An arginine, set in a helical stretch crowded with other arginines, is the most distinctive residue of this site on the target, a transcriptional regulator protein. The site is mostly helical and also offers nonpolar surface and a polar edge, and the design is a two-helix minibinder of 86 residues. Every structure and effect described here comes from computational prediction, not from measurement.

Target sequence: MHDAPSKPEGLRERKRRLTFQRIADVGMKSFLAKGYQETTLDEIAAAAGISRRTFFYYFKSKNEILLAHQRGYIEALKTSVLESASAGRPLEIVHQALRKLIERVQTSQLLAVARLLRQSDALRVRTRSDYLGLEQAVYESLCELFPAMDRDELRLISMISVSPLRLAVNKWLQEDGQHPLMGYLEDALRKFRTAV

Starting design: SEEKEREVKRIERLIAFLRREIEELKESLKELKKLYKKMDEAGDDSDDAISIKKQILETIALIKESIGDAKQGIENLKKMKAEVES

Predicted starting complex, target first:
Amino acid sequence: MHDAPSKPEGLRERKRRLTFQRIADVGMKSFLAKGYQETTLDEIAAAAGISRRTFFYYFKSKNEILLAHQRGYIEALKTSVLESASAGRPLEIVHQALRKLIERVQTSQLLAVARLLRQSDALRVRTRSDYLGLEQAVYESLCELFPAMDRDELRLISMISVSPLRLAVNKWLQEDGQHPLMGYLEDALRKFRTAV
Amino acid sequence: SEEKEREVKRIERLIAFLRREIEELKESLKELKKLYKKMDEAGDDSDDAISIKKQILETIALIKESIGDAKQGIENLKKMKAEVES
Repeated sequence: MHDAPSKPEGLRERKRRLTFQRIADVGMKSFLAKGYQETTLDEIAAAAGISRRTFFYYFKSKNEILLAHQRGYIEALKTSVLESASAGRPLEIVHQALRKLIERVQTSQLLAVARLLRQSDALRVRTRSDYLGLEQAVYESLCELFPAMDRDELRLISMISVSPLRLAVNKWLQEDGQHPLMGYLEDALRKFRTAV
Repeated sequence: SEEKEREVKRIERLIAFLRREIEELKESLKELKKLYKKMDEAGDDSDDAISIKKQILETIALIKESIGDAKQGIENLKKMKAEVES
């Protein structure tokens, strides 16, 4: 038996999700202000106006706040892929979705987070898992949009279609965010079309 | 024909791309295994350390799956190349 969401159930779930996001945002702001290692769970709870017990209801550790931030990008990409369905072929849909994702990102915050993740080997390695998560999100969204299409083909497209974003962000970070990220993405997408 | 030659070249470039991706994934795998061992040897039992080690193991599994998918993609592309060449 499936219960379809109603407005009251949707509103309660939305409130819980917004509370989750608010705590994650407060935690991330704390990390960016004073450092990951220097920020305690008690400080995050206090800044969010909640008890330590309420914090543990939502997050078991500081690392889970970083994971929630990653999940936000994954969800935004899924939404952008579904919104880009009219772009035509799967690869074109993904590339348009990447543009929409970048339009929605606060690039000064993205730069600060990227610098935070590079502070240690443990945090820096998480960047690889982020891109694998985005690839999986693309694959799942394409399977939804093209249920009759060969799964191996959609998997291949998902694997190759995200690399322009990875390359664009890497170059943007190497140049310390000096120019708009969209320009790096458009350049990477252009080079991708000539290479593959 | 010229169309066949263009398609073969395109398939070869996709294979080369996937081979480069596999090498990058293999390097990440080595780095993650090394990091996991370093963290495990440090003996940090904090909730944060446990969460990070769990994420490392999950990422290792994802990388292995991605390498397998990329290898399958290369095999499928090789078959397509052979069909175009025939």

Each trial edits the working design, meaning the best binder so far, and is judged against it.

## Trial 1: S51T

Binder Ser51, on helix 2, hydrogen bonds to target Ser61 and Asn63. What S51T does, basically, is reduce predicted binding. Threonine keeps the bond to Ser61 and still rests against Asn63, but no longer bonds to it. The added methyl may hinder that bond, a loss that seems to matter in this background. Ser51 stays.

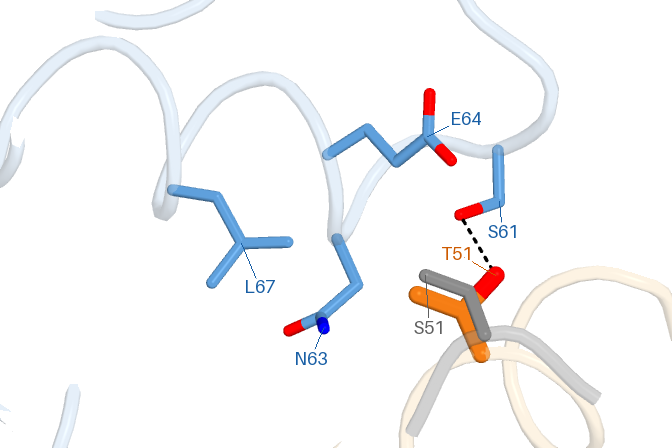
S51T near target Ser61 and Asn63, with the old side chain gray, the new one orange and target residues blue. These views use one predicted model apiece and draw its polar contacts as dashes; some don't hold up in repeat predictions, and the text doesn't count them.

## Trial 2: L32N

Binder Leu32, on helix 1, lies against target Val125. The L32N variant is predicted to gain affinity for the target. Asparagine only grazes Val125, while binder Lys38 gains a salt bridge to target Asp121 and binder Arg13 settles against target Ala195. Removing the leucine may let the helix seat better along its length. L32N joins the working design.

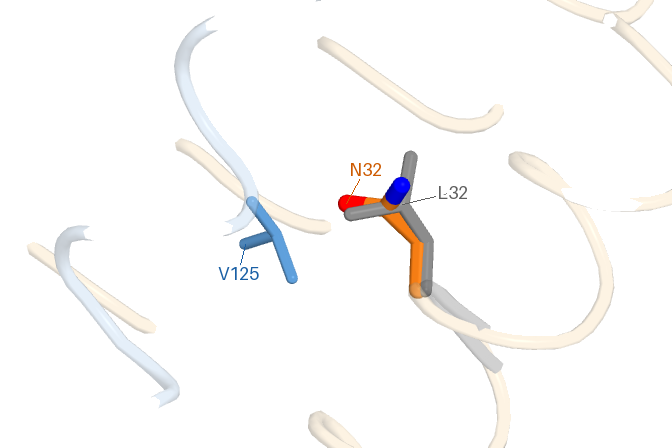
L32N beside target Val125.

## Trial 3: K79R

Binder Lys79, late in helix 2, has no lasting contact with the target. The model says K79R leaves the interface about as strong as before. Arginine finds no partner either, probably because the position is too far from the target. The edit is dropped.

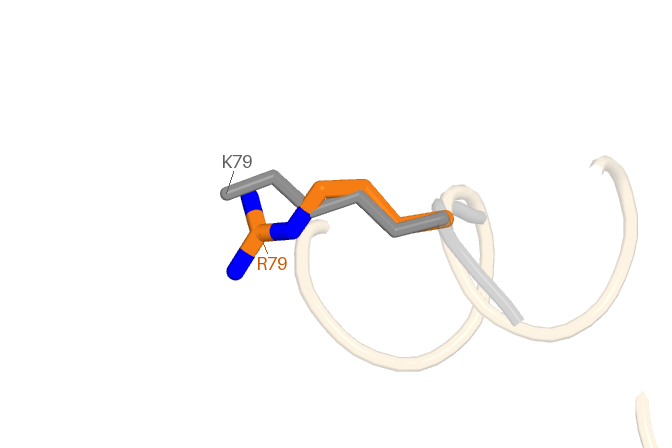
K79R, with no target residue close enough to be drawn.

## Trial 4: L25D

Binder Leu25, on helix 1, touches target Arg128 and Leu132. After L25D, the predicted affinity is about the same. Aspartate forms a salt bridge with Arg128 but gives up the leucine's packing, and the bridge from binder Lys38 to target Asp121 disappears. Gains and losses may cancel, and Leu25 stays.

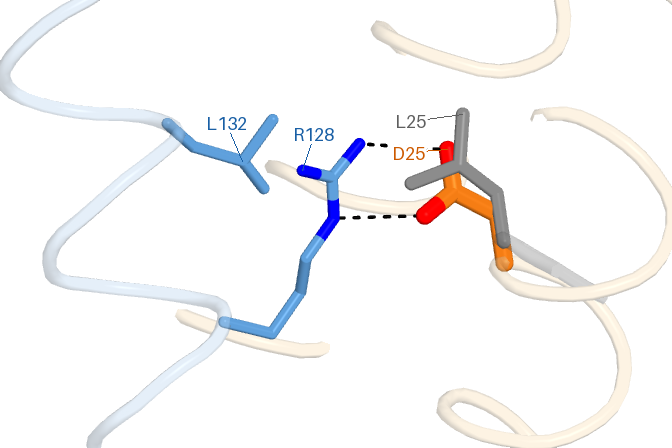
L25D with target Arg128 and Leu132.

## Trial 5: S28D

Binder Ser28, a turn further along helix 1, also rests against target Arg128. In the prediction, what S28D does is leave binding much as it was. Aspartate keeps the contact and adds a salt bridge, whose benefit may be offset by the cost of pulling water away from both charges. The edit is not kept.

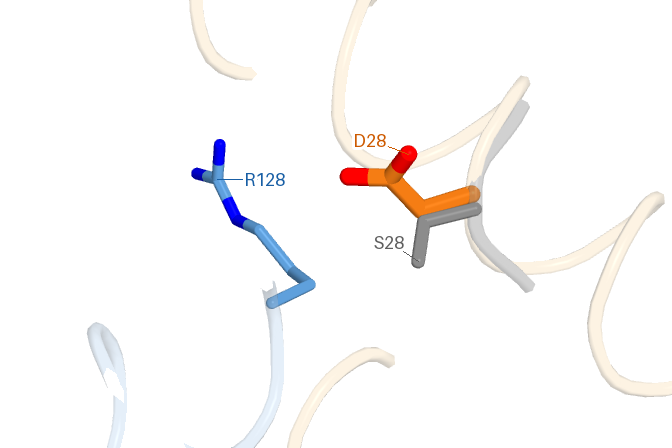
S28D beside target Arg128.

## Trial 6: E5K

Binder Glu5, near the start of helix 1, makes no consistent target contact. The E5K variant is expected to keep roughly the affinity of the working design. Lysine also stays clear of the target, which likely explains why reversing the charge matters so little. Glu5 remains.

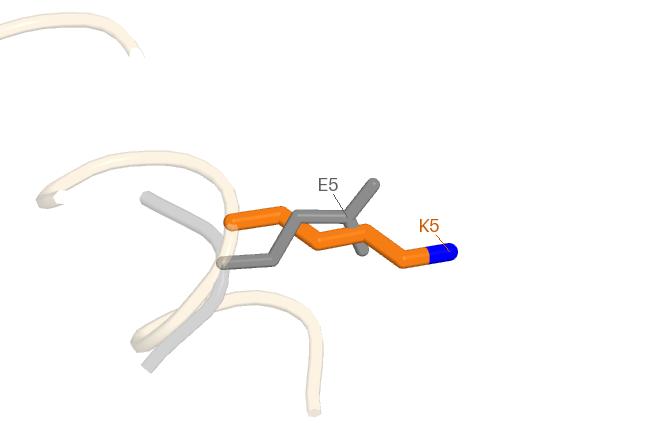
E5K, with no target residue near enough to show.

## Trial 7: D69E

Binder Asp69, on helix 2, touches target Arg155 and Met159 and forms a salt bridge with the arginine. The model says D69E leaves the strength of the interface about level. Glutamate still touches Arg155 but loses the bridge and the Met159 contact. A new bridge from binder Glu31 to target Arg124 may compensate. Asp69 is retained.

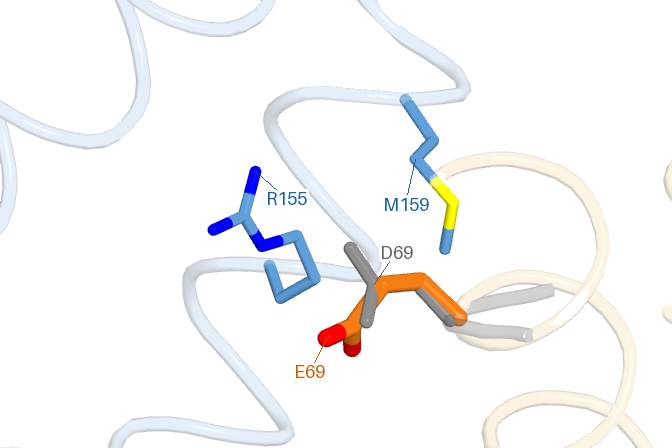
D69E with target Arg155 and Met159.

## Trial 8: L18A

Binder Leu18, on helix 1, sits against target Leu156. After L18A, the computed affinity is essentially unchanged. Alanine still reaches Leu156, and nearby contacts rearrange: binder Phe17 gains target Phe192, for instance, while binder Leu14 loses target Val196. This end of the helix seems able to settle in more than one way. Leu18 stays.

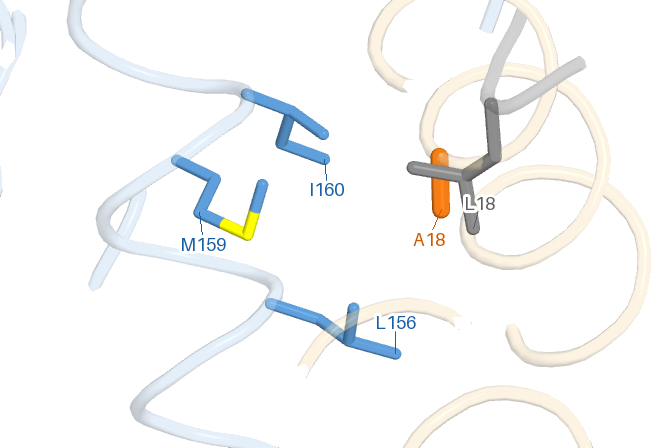
L18A among target Leu156, Met159 and Ile160.

## Trial 9: I52M

Binder Ile52, on helix 2, contacts target Asn63 and Ala122. What I52M does, basically, is leave predicted binding where it was. Methionine keeps Asn63 and reaches target Tyr36 in place of Ala122, apparently an even trade for the longer, more flexible chain. The edit is set aside.

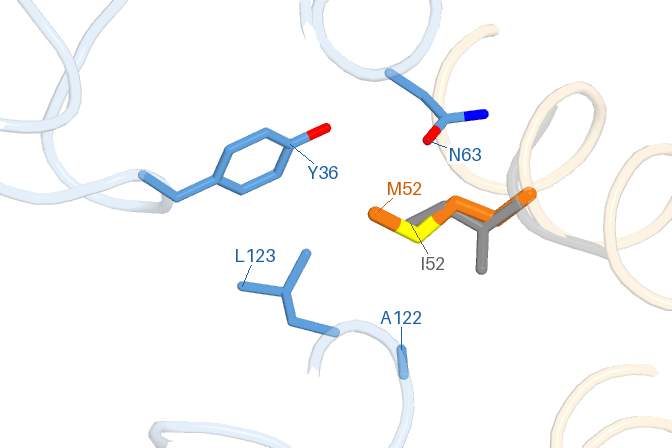
I52M among target Tyr36, Asn63, Ala122 and Leu123.

## Trial 10: E24K

Binder Glu24, on helix 1, forms a salt bridge with target Arg166. The E24K variant is predicted to hold about the same affinity as the working design. Lysine replaces that bridge with a positive charge near Arg166, which would normally be unfavorable, so the contacts do not readily explain the result. Glu24 remains.

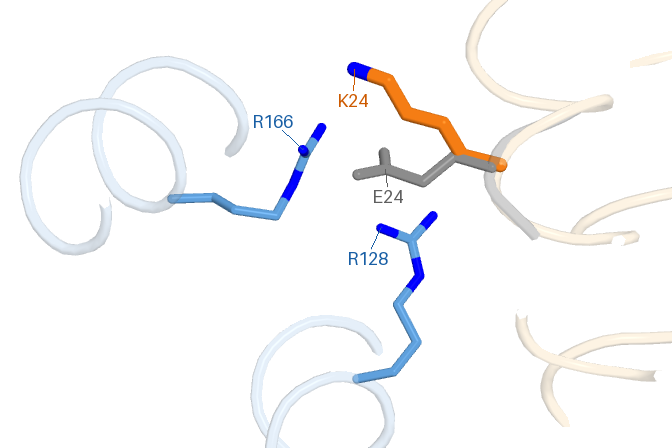
E24K with target Arg128 and Arg166.

## Trial 11: L35I

Binder Leu35, on helix 1, lies across target Asp121, Ala122 and Val125. The model says L35I strengthens the interface. Isoleucine touches the same residues, but binder Glu31 now pairs with target Arg124 and meets Val125, and binder Asn32 hydrogen bonds to the Val125 backbone. Leucine's forked tip may have kept these neighbors from settling in. L35I is carried forward with L32N.

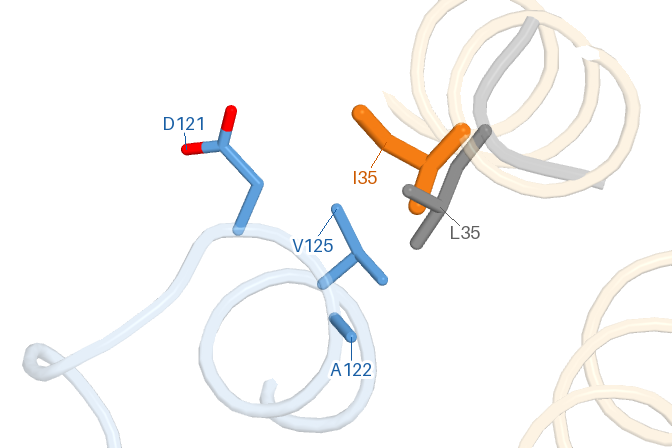
L35I against target Asp121, Ala122 and Val125.

## Trial 12: R13L

Binder Arg13, on helix 1, touches target Ala195 and hydrogen bonds to its backbone. After R13L, the modelled affinity is about the same. Leucine keeps the contact but cannot make the bond, which suggests that the bond contributes little. Arg13 stays.

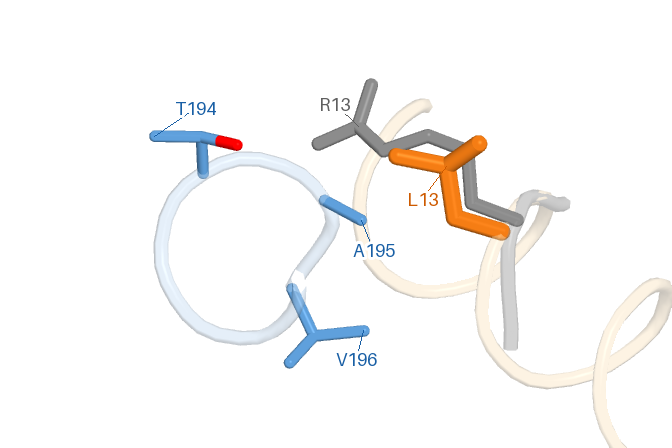
R13L near target Thr194, Ala195 and Val196.

## Trial 13: S51T

With L32N and L35I in place, binder Ser51 bonds to target Ser61 and Asn63 through its side chain, and to Asn63 through its backbone. What S51T does this time is leave predicted binding roughly as it was. Threonine again touches Asn63 and bonds only to Ser61. The contacts do not show why the earlier penalty is absent, though the cost may depend on the rest of the interface. Ser51 is retained.

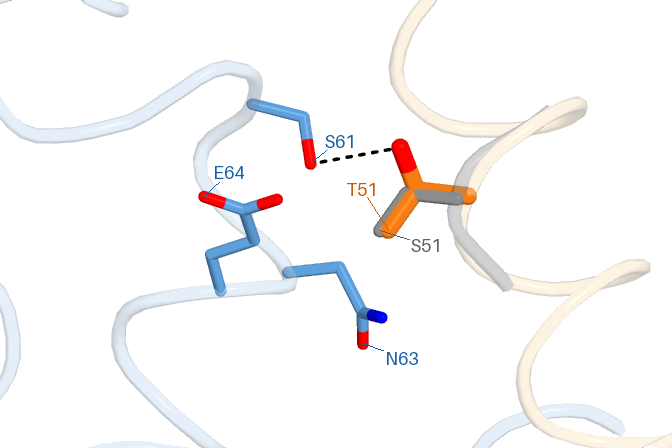
S51T with target Ser61, Asn63 and Glu64.

## Trial 14: R10K

Binder Arg10, on helix 1, just brushes target Val196. The R10K variant is expected to match the working design closely in affinity. Lysine has the same charge and the same glancing contact, so the target probably meets much the same surface. The edit is dropped.

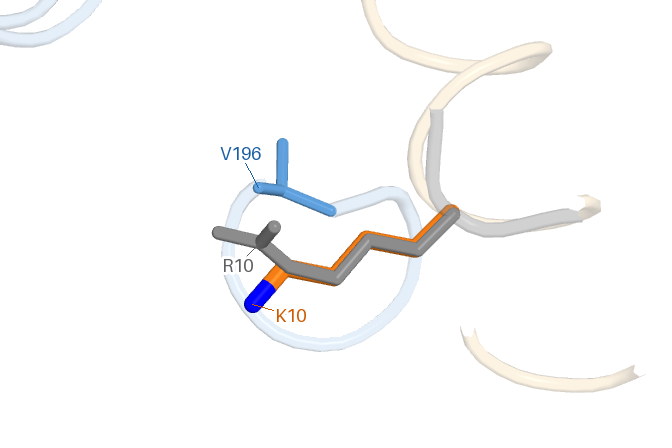
R10K near target Val196.

## Trial 15: I35A

Binder Ile35, on helix 1, covers target Asp121, Ala122 and Val125. The model says I35A leaves the interface about as strong. Alanine keeps Asp121 and Val125 but loses Ala122. Since so small a side chain does about as well, the gain from L35I plausibly comes from removing leucine's shape more than from any special fit of isoleucine. Ile35 stays.

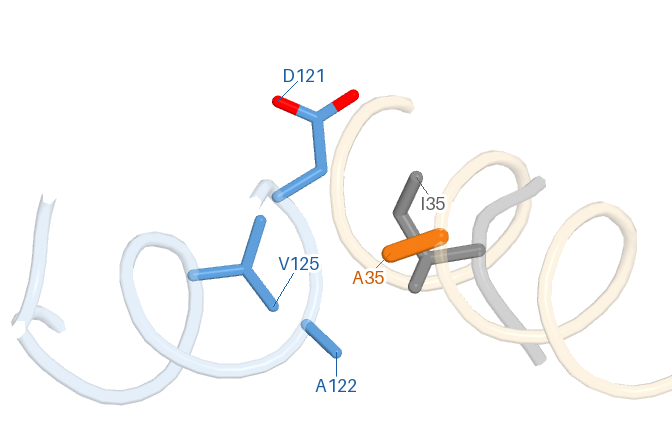
I35A against target Asp121, Ala122 and Val125.

## Trial 16: I63F

Binder Ile63, on helix 2, scarcely reaches target Leu132. After I63F, the predicted affinity is little changed. The ring lies against target Arg128, Ser129 and Leu132, but binder Leu25 loses Arg128 and binder Asn32 loses its bond to target Val125. The added bulk may displace as much as it contributes. Ile63 remains.

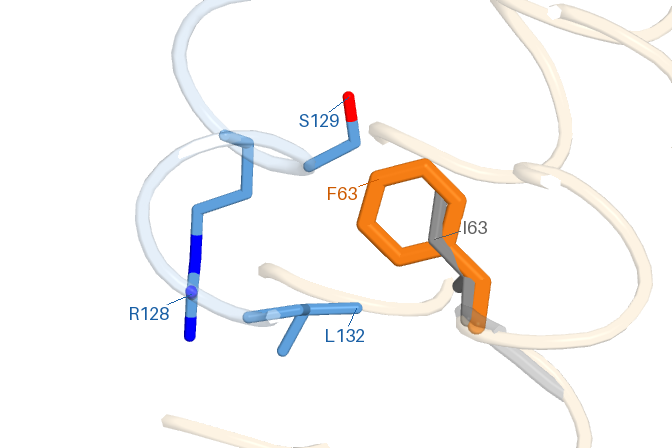
I63F among target Arg128, Ser129 and Leu132.

## Trial 17: T59S

Binder Thr59, on helix 2, presses against target Ser129 and hydrogen bonds to it. What T59S does, basically, is boost predicted binding. Serine keeps the bond without the packing, while binder Ile63 now rests on target Leu132 and binder Glu24 on target Arg128. Losing the methyl may let the surfaces draw closer. T59S is kept.

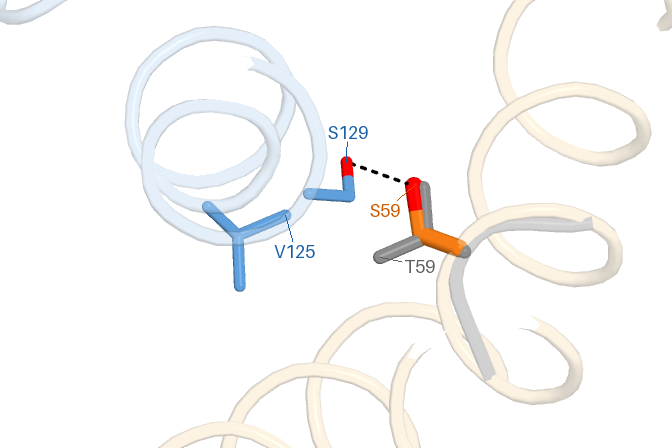
T59S with target Val125 and Ser129.

## What this target wants

The best design overall is L32N/L35I/T59S. It ranks far above the start in the predictions, and its interface is modelled with confidence.

Final design: SEEKEREVKRIERLIAFLRREIEELKESLKENKKIYKKMDEAGDDSDDAISIKKQILESIALIKESIGDAKQGIENLKKMKAEVES

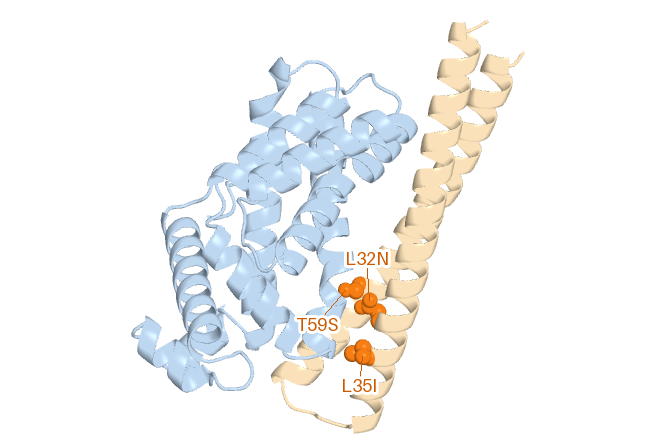
The final complex, with the target pale blue, the binder pale orange and the side chains that differ from the start as orange spheres.

The predictions favor a close, uncrowded fit along the target stretch from Asp121 to Leu132. On the binder, that means asparagine over leucine at position 32, isoleucine or alanine in place of leucine at 35, and serine over threonine at 59. At the polar edge, binder Asp48 and Ser51 supply hydrogen bonds to target Tyr36 and the stretch from Ser61 to Asn63. Threonine at 51 is best avoided, since it is predicted to be worse in one background and no better in the other.

In the final model, acidic side chains meet the target's arginines: binder Glu21 pairs with Arg128 and Arg166, Glu24 with Arg128, Glu31 with Arg124, and Asp69 with Arg155. Nonpolar side chains cover the hydrophobic surface, with binder Phe17 on target Ile160, Leu18 and Leu77 on target Leu156, and Leu25 and Ile63 on target Leu132. Several of these positions tolerate substitution, and the roles of binder Phe17, Glu21, Glu31, Asp48 and Leu77 rest on modelled contacts alone, as no trial edits them.

The predictions give no clear reward for extra acids facing target Arg128, a larger side chain at binder position 63, or the edits away from the interface. They favor modestly sized side chains opposite target Val125 and Ser129 that preserve hydrogen bonds and appear to leave their neighbors room to pack.